Scientist: The target is a DUF5018 domain-containing protein from Sphingobacteriaceae: MSSCLKKSLPEYPSFNENEISLVNAEYRFDGGQTMNGQPVVAYQKLNVTQTVDESNSTINIIISVPAANDQFTAEEKAKVVQTNLWFYMNISTAATIKPVTGTPALGDPTDATKPLKYEVTAANGNKRVWTINVTSFTNN

The starting design is a 63-residue minibinder: MKITLAQARAVAREAFPDEPPKRIRALILGRYVEAYLVPPDAPPVKPGVEPEGVIERKLVKMN

Predicted starting complex, target first:
């Protein structure tokens, strides 16, 4: 029986890591669904391509709005504008994230025509301010 | 109006009624409850961060 171990050990988050690994963007709308009388919010994840400039703690992103579908109808797609988007992140496992004053909180409607700034705090307390720039927004 | 943790947990359980509590996470974010279906050993959720191993997310707007 051959002993085929995994080629790599499980990745452990460094306590000094303060990275944003992914910037996620979505559009939120009323899809008409309810749960016990409360509106269930519909959402559509947007296409995001990112380029990380590590030395400047900057992430440049290109956002495109995907094609309409049965839930994300053409009528709703037409409403998607860069001044009214929702963001959430994947970050270093042991880290936390908060907005820098002047940037809306994650989960709040956000005007993405301005640079977005978030402070990522590593487990060891080291802080890094990331700037996110939307360099292109398309809704064809 | 302020959403309580008890309300948020109740909403999240209603979102995934056939799942055991250890697979359900709730976040309060503004007027929303974010309900997540996750593996039972998933770490705690953080505001603004996509949960590790998330299987499904439902967003419920509280009045």
């Amino acid at each position: 029986m051959s002993s085929c171990l995994k080629k790599s050990l499980p990745e452990y988050p460094s306590f000094n890591e303060n990275e944003i690994s992914l910037v996620n963007a979505e559009y939120r709308f009323d899809g008409g669904q309810t749960m016990n009388g409360q509106p269930v919010v519909a959402y559509q994840k947007l296409n995001v391509t990112q380029t990380v400039d590590e030395s400047n703690s900057t992430i440049n992103i290109i956002i495109s709005v995907p094609a309409a579908n049965d839930q994300f109808t053409a009528e709703e797609k037409a409403k998607v504008v860069q001044t009214n988007l929702w963001f959430y992140m994947n970050i270093s496992t042991a880290a936390t994230i908060k907005p820098v004053t002047g940037t809306p909180a994650l989960g709040d409607p956000t005007d993405a025509t301005k640079p977005l700034k978030y402070e990522v705090t590593a487990a060891n307390g080291n802080k890094r301010v990331w700037t996110i720039n939307v360099t292109s927004f398309t809704n064809n | 109006m302020k959403i309580t943790l008890a309300q948020a947990r109740a909403v999240a359980r209603e979102a995934f009624p056939d799942e055991p509590p250890k697979r359900i996470r709730a976040l309060i974010l503004g007027r929303y409850v974010e309900a997540y279906l996750v593996p039972p050993d998933a770490p705690p959720v953080k505001p603004g961060v996509e949960p590790e191993g998330v299987i499904e997310r439902k967003l419920v707007k509280m009045n």

Where do they meet?

Colleague: The target offers strand residues, including E26, R28, Y43 and Y88 through I91, and loops around M35 to V41, S92 to A95 and L106 to P109. The binder faces them with its first helix, three strands and loops. Every structure and change in binding here is predicted, and none is measured.

Scientist: Call the best design so far the template, and make each swap on it. What is the expected outcome of V49R?

Colleague: Binding is likely much impaired. The binder's loop residue V49 rests against the target's I91, and with arginine the model cannot place the binder reliably. A long, charged side chain probably suits that greasy spot poorly.

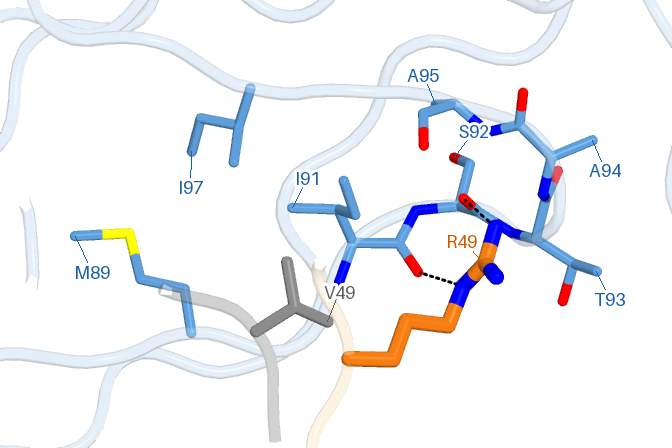
V49R near target I91 and the S92 to A95 loop, with the old side chain gray, the new one orange and target residues blue. Each close-up shows one of several predicted models, with close polar atoms joined by dashes; the text follows the consensus of the predictions, so the two can differ.

Scientist: Does the G48A variant bind more tightly or more loosely?

Colleague: Far more loosely, by prediction. G48, in the same binder loop, makes a backbone hydrogen bond with the target's M89. Adding just a methyl group leaves the binding arrangement uncertain. The loop may need a conformation that glycine adopts easily, or may lack room for a side chain.

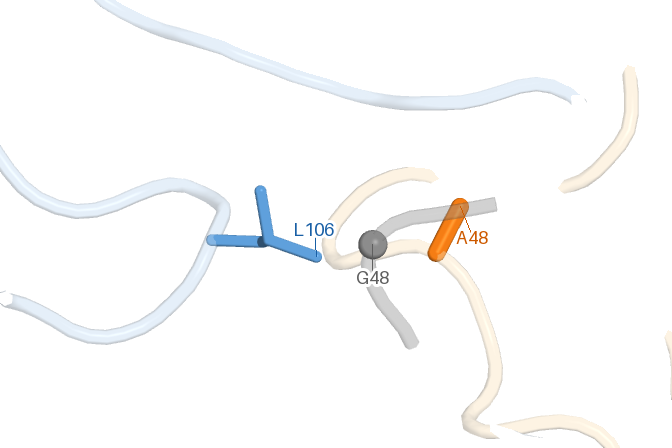
G48A laid onto the earlier design's pose, with target L106.

Scientist: Could R57H cost the binder some grip?

Colleague: Yes, the predicted grip loosens greatly. R57, on the binder's third strand, forms a salt bridge with the target's E26 and lies against Y43, hydrogen bonding to it through the backbone, although the target's like-charged R28 is close. Histidine gives no dependable placement, perhaps because it is shorter and mostly uncharged.

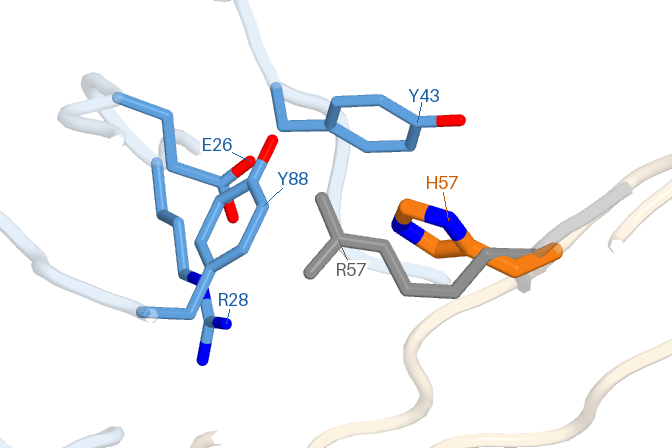
R57H with target E26, R28, Y43 and Y88.

Scientist: True or false: L29F binds more poorly than the template.

Colleague: True in the model, by a wide margin. L29, on the binder's first strand, leans on the target's L106 and G107. Phenylalanine keeps both and reaches A105 too, so the contacts don't explain the loss. The rigid ring may fit this loop less comfortably.

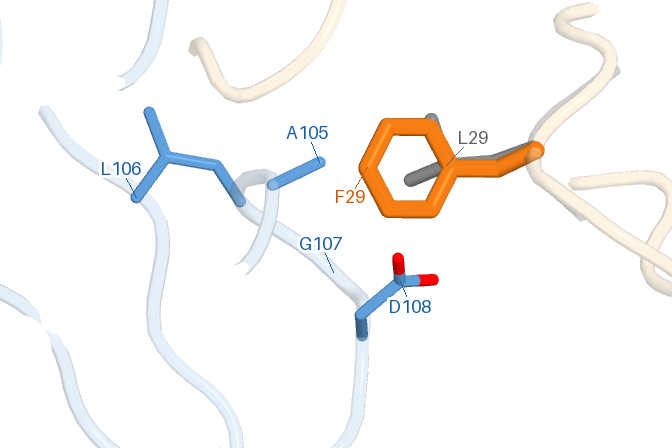
L29F beside the target loop from A105 to D108.

Scientist: Does E52K reduce binding?

Colleague: Yes, predicted binding falls. The binder's loop residue E52 only grazes the target's T93, and lysine finds no lasting partner. So light a contact explains little, though reversing the charge could matter.

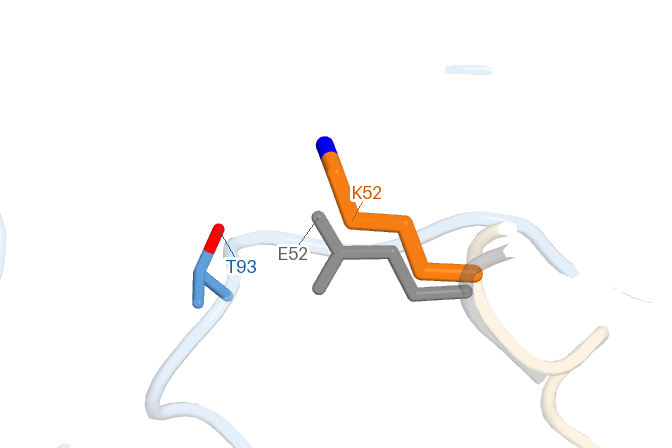
E52K with target T93.

Scientist: Would ordering R57Q give me a better binder?

Colleague: No, expect a much worse one. Glutamine can hydrogen bond, but it cannot replace arginine's salt bridge to the target's E26, and the model settles on no clear complex. Polarity alone seems insufficient.

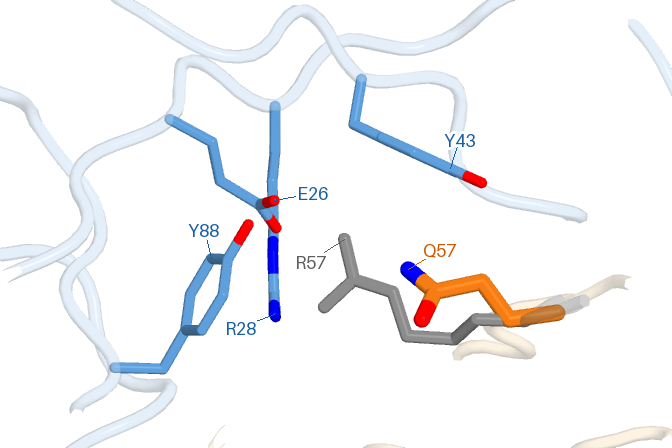
R57Q with target E26, R28, Y43 and Y88.

Scientist: What should I expect from K61Y?

Colleague: Binding is likely comparable. At the end of the binder's third strand, lysine and tyrosine both touch the target's P39 and make a backbone hydrogen bond with it. That bond needs no particular side chain, which may explain the tolerance. With no gain, the template remains the starting design.

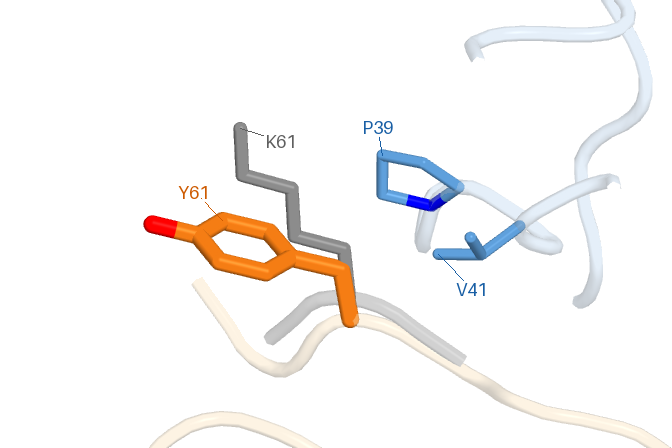
K61Y with target P39 and V41.

Scientist: Is R57E tighter or looser?

Colleague: Much looser, as modelled, with no trustworthy placement. Glutamate might seem a match for the target's R28, but it also replaces the salt bridge to the target's E26 with a possible repulsion. Pairing with E26 appears to matter more than avoiding R28.

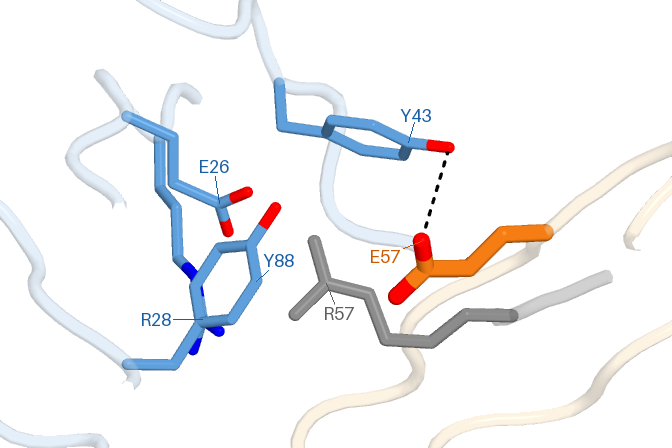
R57E with target E26, R28, Y43 and Y88.

Scientist: Could V60F loosen the binder's hold?

Colleague: No, the computed hold tightens. V60, on the binder's third strand, touches only the target's Q38, while phenylalanine also reaches M35 and V40. The ring plausibly covers nonpolar surface that valine is too short to meet. Elsewhere, the binder's Y32 gains contact with the target's R28, while binder A15 leaves target M35 and binder N63 loses its backbone hydrogen bond to target Q38. This variant becomes the template.

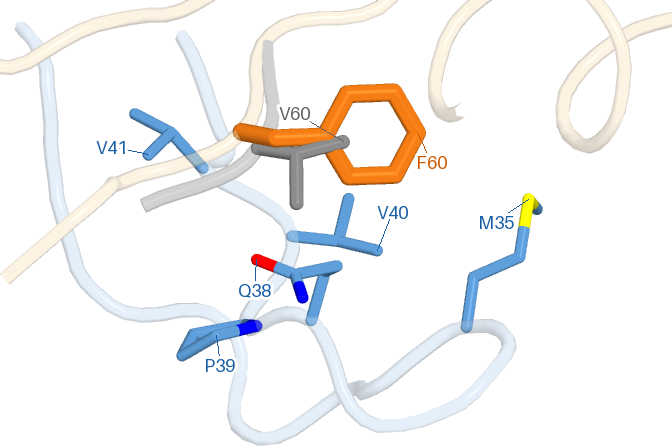
V60F with target M35, Q38 and V40.

Scientist: Is it true that E34Q binds more poorly than this template?

Colleague: Yes, the prediction is weaker. E34, on the binder's second strand, forms a salt bridge with the target's R28, which glutamine merely brushes. The two side chains are nearly the same shape, so charge is the likely difference. The binder's E50 also trades a hydrogen bond with the target's N90 for simple contact.

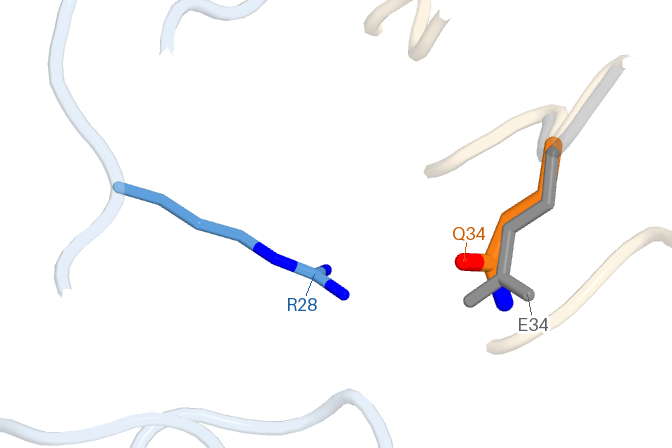
E34Q with target R28.

Scientist: Does G48Y weaken binding?

Colleague: Yes, sharply, in the prediction. Tyrosine keeps glycine's backbone bond to the target's M89 and adds contact with L106. However, the binder's L29, E50 and F60 lose interactions with the target's G107, N90 and Q38, respectively. Since alanine also fares badly, I infer that a side chain here, small or large, disturbs how the loop sits.

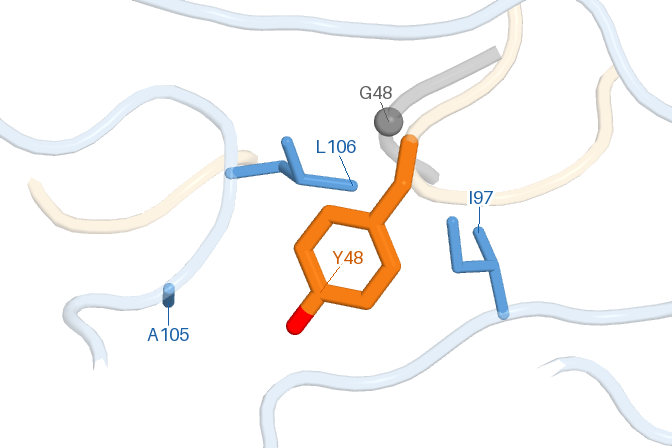
G48Y with target I97, A105 and L106.

Scientist: Would L59M be a better binder to order?

Colleague: No, it is predicted to be worse. L59, on the binder's third strand, nestles against the target's R28, V41 and Y43 and makes a backbone hydrogen bond with V41. Methionine preserves all that. Binder R57 and K58 gain contacts with target Y88 and M35, but binder Y32 leaves target R28 and the bond from binder E50 to target N90 goes. Leucine's branched shape may simply fit better.

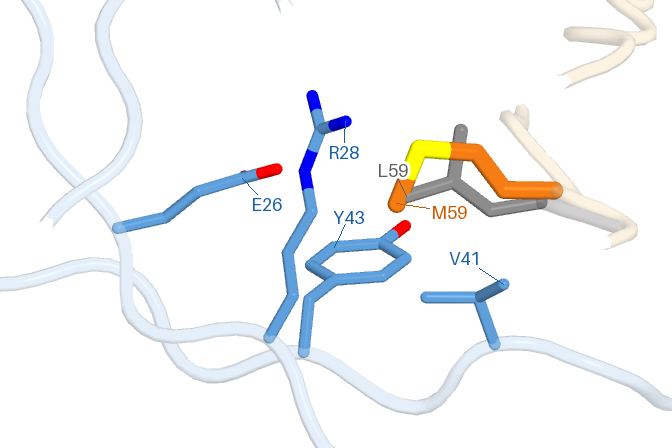
L59M with target E26, R28, V41 and Y43.

Scientist: How is E34A expected to compare?

Colleague: Binding is likely far weaker. Alanine loses the salt bridge to the target's R28 and keeps no stable contact of its own. Binder L29 also slips off target L106, and binder E50 loses its bond to target N90. Glutamine's smaller penalty suggests that length or polarity helps somewhat, even without the charge.

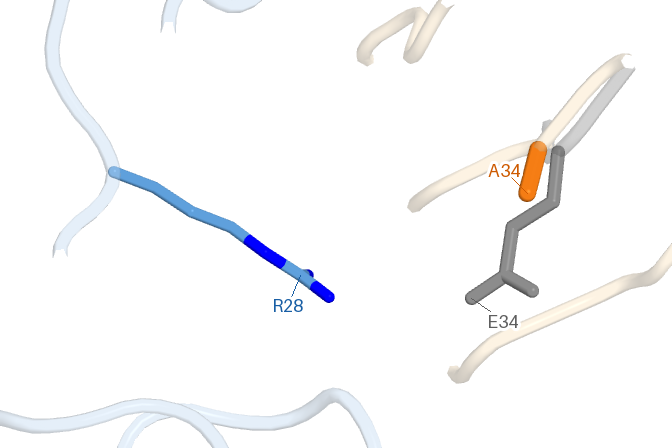
E34A with target R28.

Scientist: Does R57P bind more tightly or more loosely?

Colleague: Far more loosely, according to the model, which cannot position it with confidence. Proline offers the target's E26 no charge, and its missing backbone NH may disrupt the strand beside the target's Y43. Like histidine, glutamine and glutamate, it lacks arginine's long reach with a positive tip.

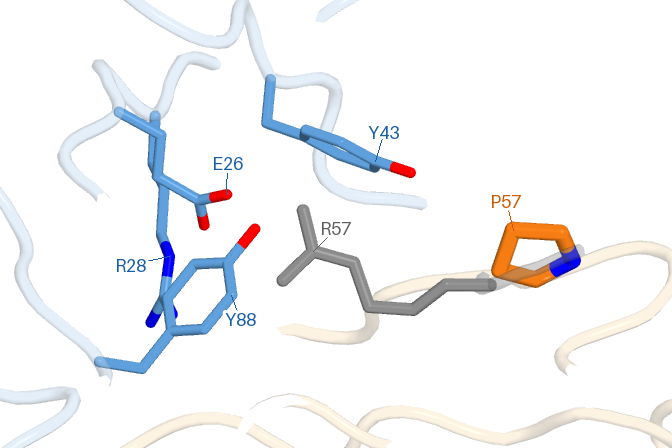
R57P with target E26, R28, Y43 and Y88.

Scientist: Could L59P cost some grip?

Colleague: Yes, a great deal of predicted grip. Proline retains a backbone bond to the target's V41 and contact with V41 and Y43, but no longer reaches R28. Binder R57 loses its backbone bond to target Y43, hinting at a distorted strand, and binder E50 loses its bond to target N90. A new backbone bond from binder R31 to target D108 apparently doesn't compensate.

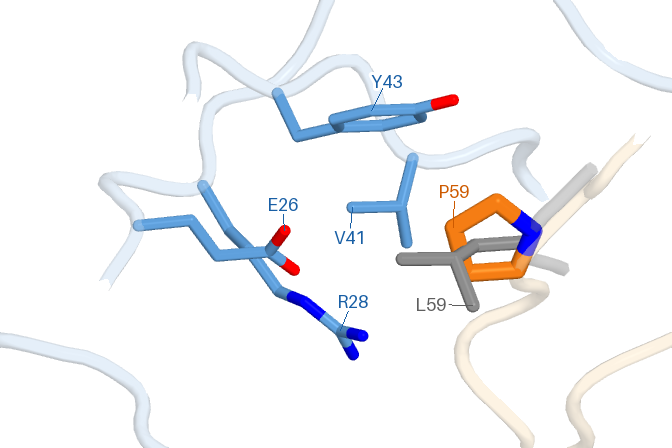
L59P with target E26, R28, V41 and Y43.

Scientist: True or false: L59W binds more poorly than the template.

Colleague: True, and the computed drop is large. Tryptophan keeps leucine's partners, but the binder's L29, Y32 and E50 lose interactions with the target's L106, R28 and N90, respectively. Its bulk may push the surfaces out of alignment. Together with methionine and proline, this suggests that the spot selects for shape as well as greasiness.

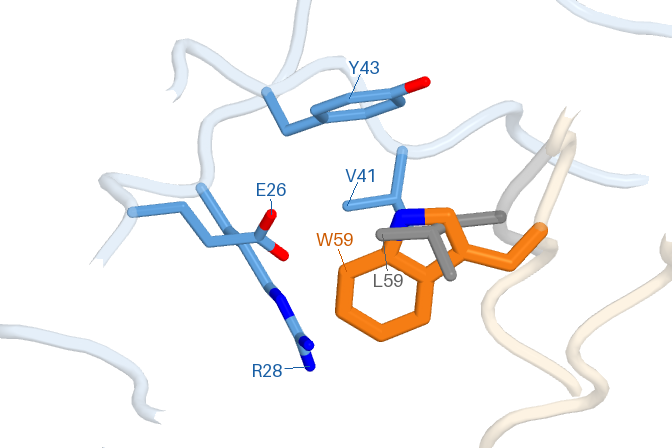
L59W with target E26, R28, V41 and Y43.

Scientist: Does M62S reduce binding?

Colleague: No, it increases predicted binding. M62, in the binder's tail, lies against the target's Q38, whereas serine makes no persistent contact. The gains appear elsewhere, with the binder's Y32, E50 and R57 settling against the target's W86, N90 and Y88, respectively. Shedding a bulky side chain may let the binder seat better, though the local contacts don't show why. This swap is kept.

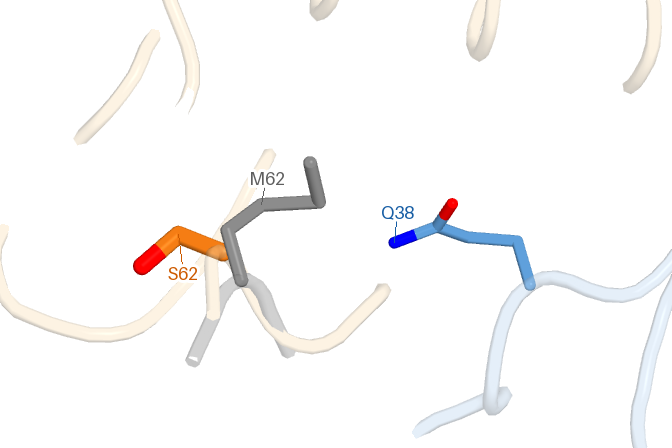
M62S with target Q38.

Scientist: Which design is best overall?

Colleague: V60F/M62S, which has a confidently modelled interface and is predicted to bind far better than the start: MKITLAQARAVAREAFPDEPPKRIRALILGRYVEAYLVPPDAPPVKPGVEPEGVIERKLFKSN

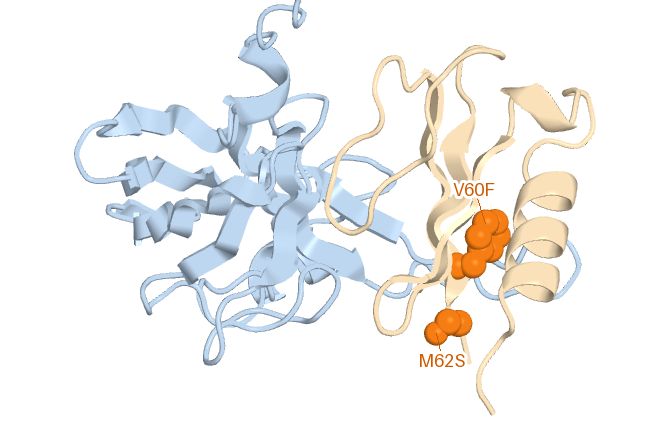
The whole final complex, with the target pale blue, the binder pale orange and the side chains changed by V60F/M62S as orange spheres.

Scientist: So what does this target want from a binder?

Colleague: The predictions favor a binder strand running along the target's P39 to Y43, held by backbone hydrogen bonds. On it, they favor arginine at 57 for the target's E26, leucine at 59 against R28, V41 and Y43, and phenylalanine at 60 over M35, Q38 and V40. Binder glutamate 34 supplies a second salt bridge, to the target's R28.

In the binder loop that bonds to the target's M89, they favor glycine at 48, a compact nonpolar valine at 49 for the target's I91, and glutamate over lysine at 52. Binder position 29 prefers leucine to phenylalanine, 61 accepts lysine or tyrosine, and 62 does better with a small serine than with methionine.

They argue against breaking either salt bridge, adding a side chain at 48, putting arginine at 49 or introducing proline at 57 or 59. Extra bulk is favored at 60, but at 29, 48 and 59 it lowers predicted binding even when the residue keeps or adds contacts.